The target is phytanoyl-CoA dioxygenase domain-containing protein 1.

Target sequence: ALHALDPVFRDVTFSTKVKEVARKAGLQEPVVVQSMYIFKQPGIGGEVTPHQDASFLHTEPLGRVLGFWVALEDADLDNGCLWFLPGSHREGVSRRLVRRPDGEFPRTGFEGSEPPYPDEGFVAVPVKQGNQVLIHGEVVHRSSANRSPRSRHAYTFHLMEARGSQWSTRNWCDAGSTPPPPTDLAS

Starting minibinder: MDFEILEIVFEKFLELAKEFVKKHNWKNFVLHIFFNPKTKRASMYVYDFDTGEEYMDEGDLKEV

Predicted starting complex, target first:
Amino acid sequence: ALHALDPVFRDVTFSTKVKEVARKAGLQEPVVVQSMYIFKQPGIGGEVTPHQDASFLHTEPLGRVLGFWVALEDADLDNGCLWFLPGSHREGVSRRLVRRPDGEFPRTGFEGSEPPYPDEGFVAVPVKQGNQVLIHGEVVHRSSANRSPRSRHAYTFHLMEARGSQWSTRNWCDAGSTPPPPTDLAS
Amino acid sequence: MDFEILEIVFEKFLELAKEFVKKHNWKNFVLHIFFNPKTKRASMYVYDFDTGEEYMDEGDLKEV
């Protein structure tokens, strides 16, 4: 089950190639803040609706988060590939998932609201097994439901620029009281 | 914090998660490893879709 994950985790996430890509993208001091193994079940794997990763992985200033999405199996139109809204990163984030004050429930909630994202603007990005897609922290993207008989496994991780950047104190996670990761982030 | 230290932390959590998944024979799950760059603590979360069971752990860098 996890056998396919070990090589990607060990050989990619912390590789010199990832450091070089990060440098070319303008990150001077990248830090891995998250990795996630994502399983989209055959036939019933749900849609991940349009979102921006920086709504969850929020920094001050914006523009400091870069995602890597690696296909562990072919991802195509039938089994839930990614779709992107080109140019959508230019407007910042529309909403933020924030930790609520102690004692409030649910423990997290959104500040802000999403504008409508017309379907016609999204572009599908099928990915062959072993290849990856870079995801700007503020680009709007989604993944379709998996209604096919094939699974769709993916591995994703995110870098944050540590130089001159502040991880938001209101982000959903906090050591010792972290709620389960938001499913909206699991494209 | 540099990549070498983070790699050690993430690898420790990955190995713990793998041991747990293997022990319980979970096959369809999500695995999330997170590092909070402000508090310098790391966490790991696994959720099995077939059983609905979950496992979480966290700690600081010296504990990993």

Nothing here was tested at the bench: all structures and changes in binding are computational predictions.

## Leucine 6 to glutamine

In the binder's first helix, L6 rests against target V31. What does the polar mutation L6Q do?

The variant is predicted to bind more tightly than the starting design. Q6 keeps V31, reaches target F14 and V32, and hydrogen-bonds to the V32 backbone. Its amide probably helps by satisfying a backbone group, which leucine's side chain cannot do. This variant becomes the reference, the design on which later mutations are made and judged.

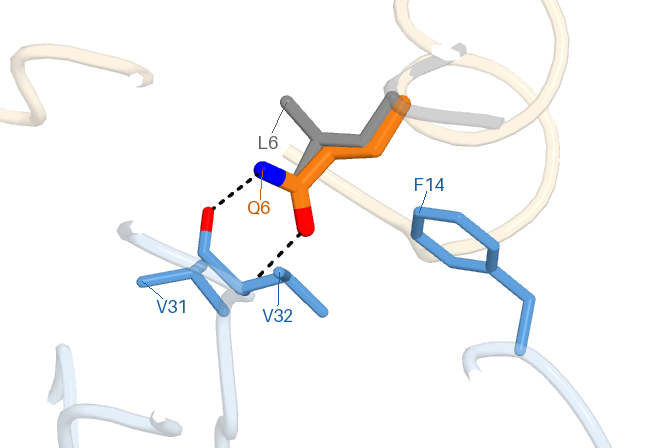
L6Q beside target F14, V31 and V32, with the old side chain gray, the new one orange and the target blue. Here and below, any dashes link polar atoms that lie close in one sampled model; the description keeps to bonds found in a majority of the models.

## Positions 10 and 33

The binder's helical F10 lies against target F9, F14 and V32, while I33, in its first strand, touches F9 and pairs backbones with target S35. How does F10S/I33Q fare?

The modelled interaction gets much weaker, and the binder sits differently. S10 finds no lasting partner, and Q33 keeps only the backbone bond. Lost packing around target F9 is a likely cause, though either mutation could be responsible.

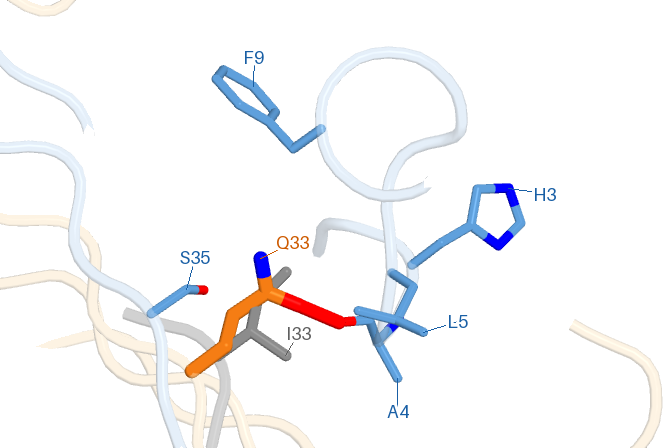
I33Q with target L5, F9 and S35.

## Tyrosine 45 to isoleucine

On the binder's second strand, Y45 covers target P180 and P181. Can Y45I do the same job?

Predicted binding is weaker. I45 reaches only P181, and new contacts elsewhere do not compensate. Aromatic faces stack well on proline rings, which a branched side chain may imitate poorly.

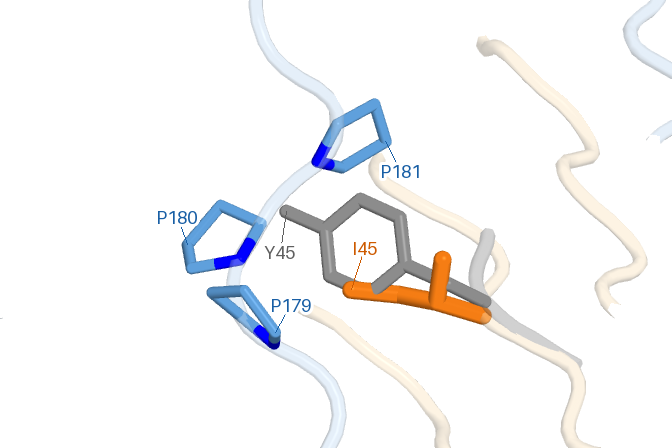
Y45I beside target P179, P180 and P181.

## Positions 10 and 34

Binder F10 contacts target F9, F14 and V32, and the strand residue F34 contacts target V33, W167 and C173. What follows from F10Q/F34M?

This variant is predicted to bind far more weakly. The binder shifts: Q10 now bonds to target G130 and Q132, M34 trades V33 and W167 for target Q34 and W172, and binder F3 loses contacts. With so much movement, neither mutation can be judged separately.

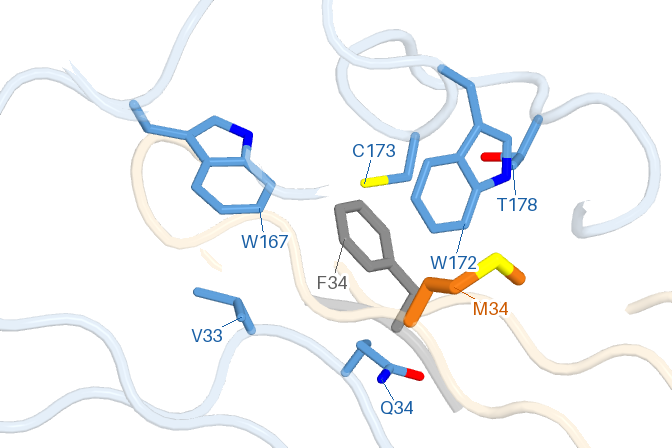
F34M among target V33, Q34, W167, W172 and C173.

## Positions 6 and 43

Binder Q6 bonds to the target's V32 backbone, whereas S43, on the second strand, has no regular partner. What happens with Q6Y/S43Q?

The modelled interaction weakens sharply. Y6 only grazes target F9 and V32, and the backbone bond is gone. Q43 gains contact with target T178 and a hydrogen bond to the P179 backbone, so the tyrosine is the likelier cause.

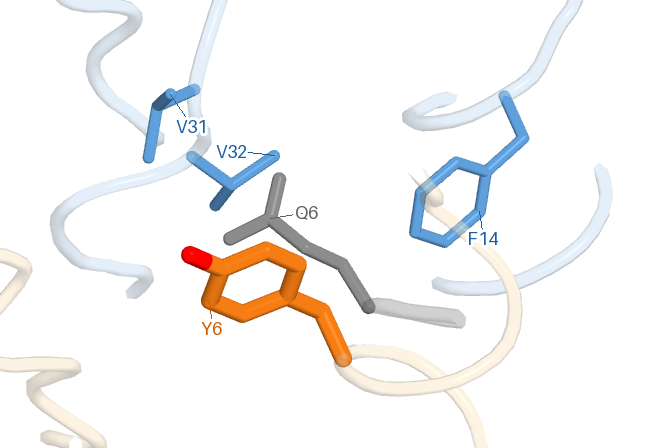
Q6Y with target F14, V31 and V32.

## Tyrosine 45 to leucine

Binder Y45 lies across target P180 and P181. How does Y45L compare?

The variant is predicted to bind more weakly, although L45 touches both prolines. The contacts alone do not explain this, but together with Y45I it suggests that the flat ring offers something aliphatic side chains lack.

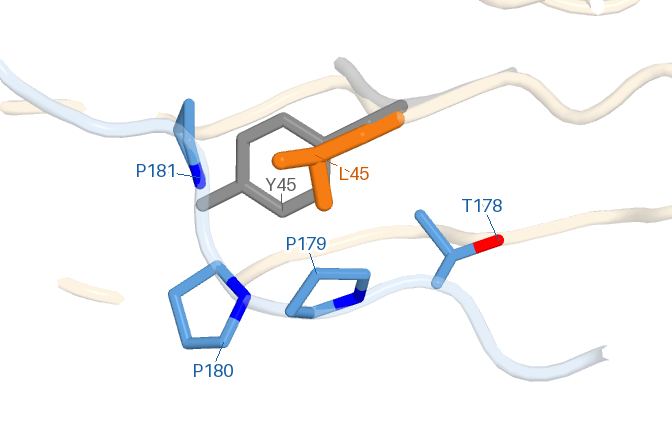
Y45L alongside target T178 to P181.

## Positions 11 and 37

The binder's helical E11 forms a salt bridge with target R10, and its loop residue P37 nestles against target V33, M160 and W167. What comes of E11Y/P37Y?

The modelled interaction gets weaker. Y11 replaces the salt bridge with packing and a bond to the R10 backbone. Y37 touches target V31 and M160 but leaves V33 and W167, so it may fit less well than compact proline.

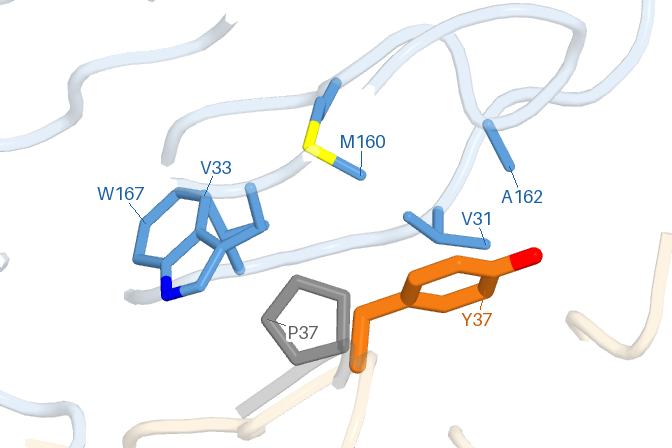
P37Y near target V31, V33, M160 and W167.

## Positions 31 and 35

Binder L31 and F35 pair their backbones with target Y37 and V33, respectively, and F35 also leans on the V33 side chain. What is the effect of L31D/F35Y?

Predicted binding is much weaker, and the model cannot place the binder reliably. Aspartate favors strands poorly and is costly to bury, so it may disturb the pairing, but the added hydroxyl at 35 could also contribute.

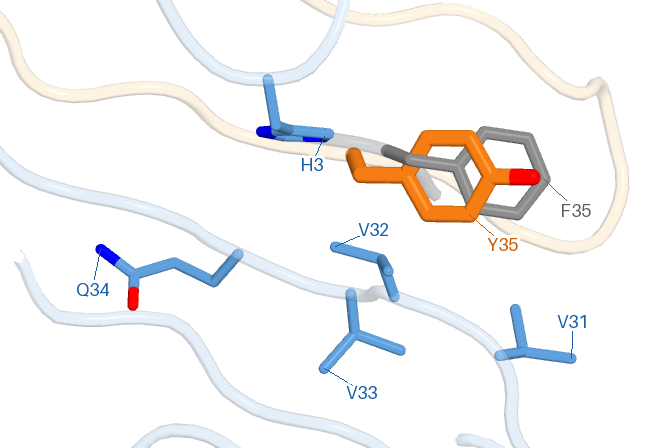
F35Y with target V31 to Q34.

## Positions 3 and 28

Early in the binder's helix, F3 sits among target F14, V18, K19, P30 and V32, while the loop residue N28 touches target F39. Where does F3R/N28L lead?

It leads to a far weaker modelled interaction. R3 retains only F14, whereas L28 keeps F39 and adds target Q41. The loss probably comes from putting a positive charge in a mostly nonpolar site beside a lysine.

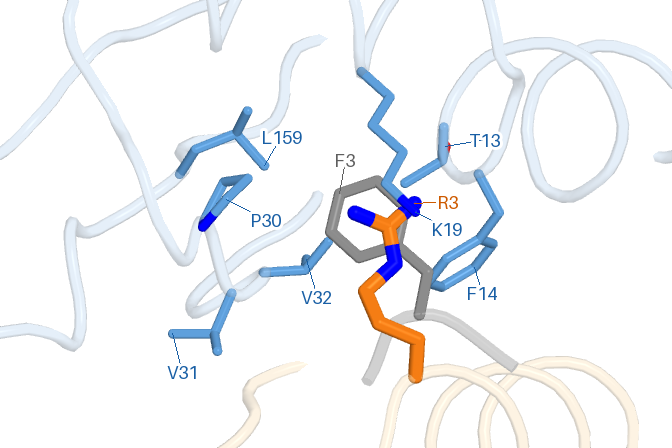
F3R with target F14, K19, P30 and V32.

## Serine 43 to threonine

Binder S43 makes no sustained contact with the target. Does the extra methyl group of S43T matter?

The variant is predicted to bind more weakly. T43 also lacks a partner, while the binder loses its E15 salt bridge to target R10 and its I33 contact with target F9. No local contact explains these changes.

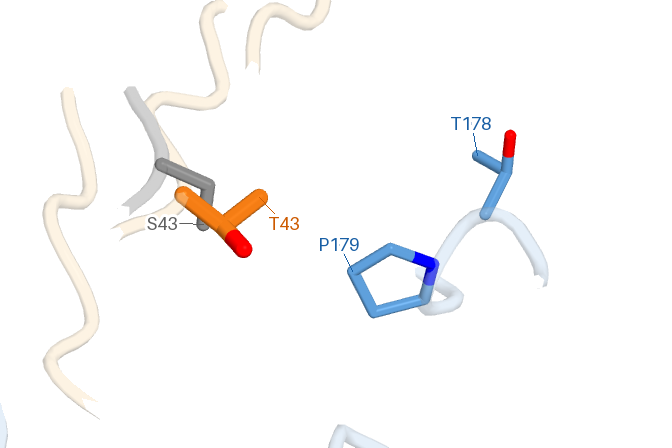
S43T near target T178 and P179.

## Glutamate 58 to lysine

On the binder's third strand, E58 just brushes target G176 and T178. What does reversing its charge with E58K do?

Predicted binding is essentially unchanged, so the reference stays. K58 hydrogen-bonds to the G176 backbone, but a bond at the rim probably gains little over one with water.

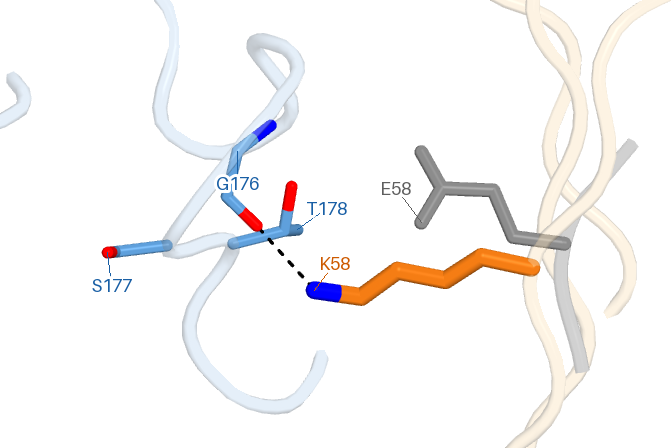
E58K beside target G176, S177 and T178.

## Glutamate 11 to tyrosine

Binder E11 pairs its charge with target R10. What does E11Y do by itself?

The modelled interaction holds about level, and the mutation is not kept. Y11 lies against R10, apparently making up for the salt bridge. This points to P37Y as the main liability in E11Y/P37Y.

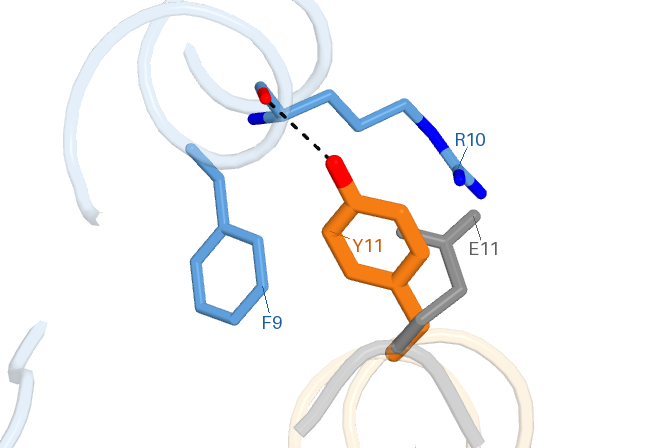
E11Y with target F9 and R10.

## Positions 10 and 28

Binder F10 meets target F9, F14 and V32, and binder N28 meets target F39. How does F10H/N28M turn out?

The variant is predicted to bind much more weakly, with no dependable binding arrangement. Histidine may neither fill the site as phenylalanine does nor align with polar partners, but its effect cannot be separated from that of N28M.

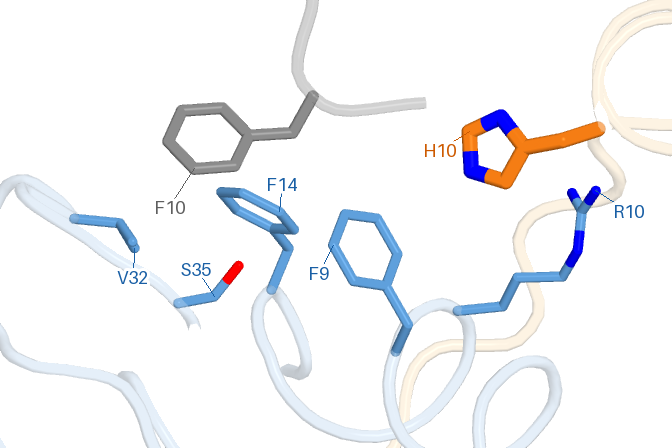
F10H, overlaid on the reference, with target F9, F14, V32 and S35.

## Positions 34 and 37

Binder F34 and P37 both touch target V33 and W167, with F34 also on C173 and P37 on M160. What results from F34M/P37Y?

The modelled interaction becomes far weaker. M34 turns to target Q34 and W172. Y37 keeps M160 and W167, adds target A162 and bonds to the S165 backbone, but neither residue now covers V33. Each mutation has appeared in another weakened variant, so both may contribute.

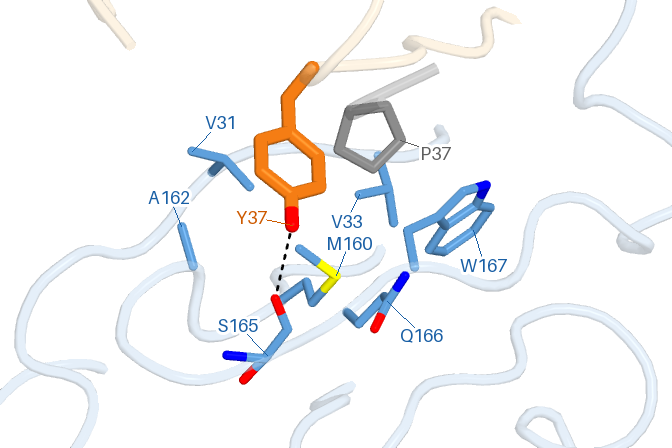
P37Y among target V33, M160, A162, S165 and W167.

## Positions 33 and 58

Binder I33 touches target F9 and pairs with S35, while binder E58 skims target G176 and T178. What about I33L/E58T?

Predicted binding weakens, although both positions keep their contacts. Since position 58 tolerated lysine, one tentative explanation is that leucine supports the paired strand less well than β-branched isoleucine.

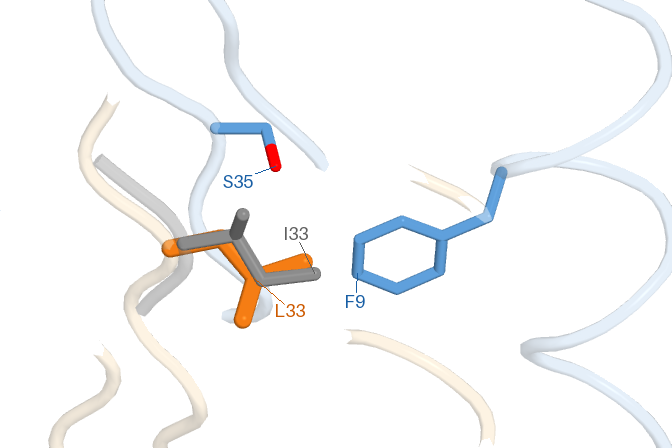
I33L with target F9 and S35.

## Positions 10 and 43

Binder F10 is in contact with target F9, F14 and V32, and binder S43 has no stable partner. What does F10Q/S43R bring?

The variant is predicted to bind much more tightly and becomes the reference. Q10 still lies against F9 and F14, and hydrogen-bonds to target S35, Y155 and the F9 backbone. R43 reaches target T178 and bonds to the P179 backbone.

Both side chains seem long enough to combine packing with hydrogen bonding, but neither was tested alone. The same glutamine accompanied much weaker predicted binding alongside F34M, so its value probably depends on the binder staying in place.

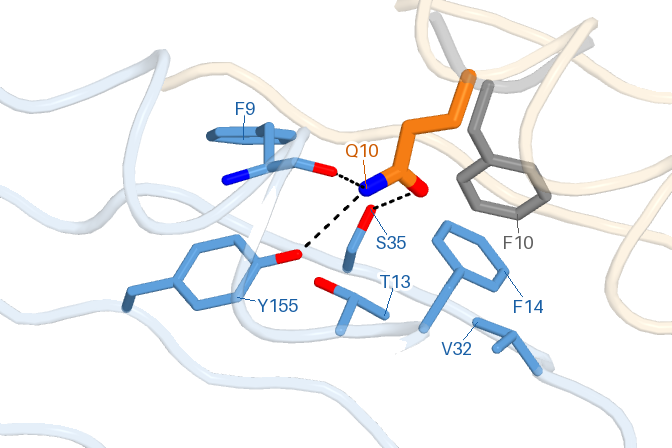
F10Q among target F9, F14, S35 and Y155.

## Positions 11 and 15

In the new reference, the helix residues E11 and E15 each form a salt bridge with target R10, and E15 also lies near the like-charged target D6. What does E11T/E15P change?

The modelled interaction is greatly weakened. Neither new residue holds on to the target, the binder shifts, and its F3 leaves target F14, K19 and P30. Proline probably distorts the helix, and losing the charge pairing with R10 altogether may add to the cost.

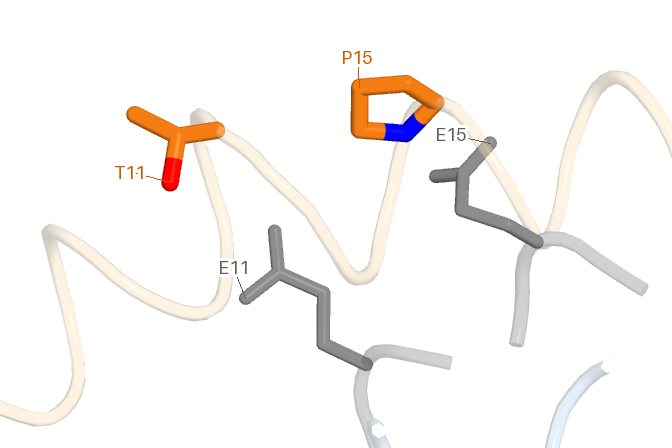
E11T and E15P, with the reference overlaid on the variant's position and no target residue near enough to draw.

## Positions 21 and 31

The binder's helical V21 touches target L2, while its L31 touches target F9 and pairs with the Y37 backbone. How does V21N/L31W do?

It is predicted to bind far more weakly, and no reliable complex emerges. Tryptophan may crowd the paired strand, and asparagine suits a leucine neighbor poorly; either could be the cause.

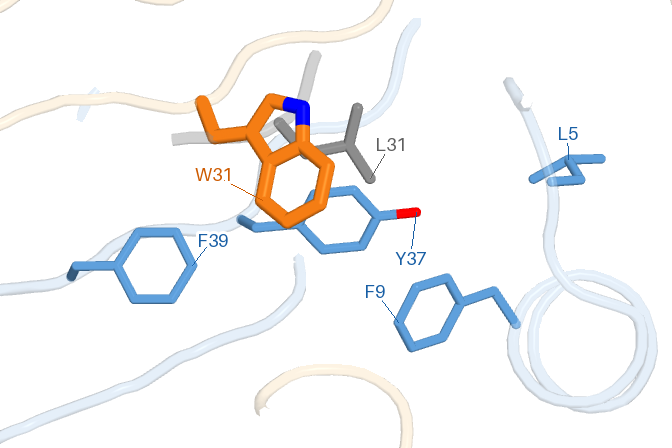
L31W with target L5, F9, Y37 and F39.

## What the target asks of a binder

The best design carries L6Q/F10Q/S43R and is predicted to bind much more tightly than the start.

Its sequence: MDFEIQEIVQEKFLELAKEFVKKHNWKNFVLHIFFNPKTKRARMYVYDFDTGEEYMDEGDLKEV

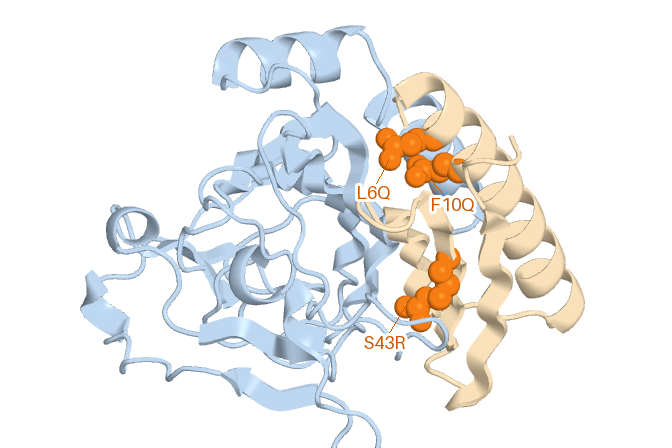
The whole complex, with the target pale blue, the binder pale orange and the mutated side chains as orange spheres.

The predictions favor a binder strand whose residues 31, 33 and 35 pair with target Y37, S35 and V33, with L31 and I33 also against target F9. Along the binder's helix, they favor phenylalanine at 3 for the nonpolar patch around target F14 and V32, and glutamines at 6 and 10 that both pack and hydrogen-bond. They also favor binder F34 and compact P37 near target W167, an aromatic ring at 45 on target P180 and P181, and arginine at 43 reaching the target's P179 backbone. The support for Q10 and R43 comes from the pair together.

Binder positions 11 and 58 tolerate some change. The predictions disfavor aliphatic residues at 45 and threonine at 43. Less certainly, because these came in pairs, they argue against charge at 3, tyrosine at 6 or 37, serine or histidine at 10, methionine at 34, proline within the helix, and charged or oversized residues at 31.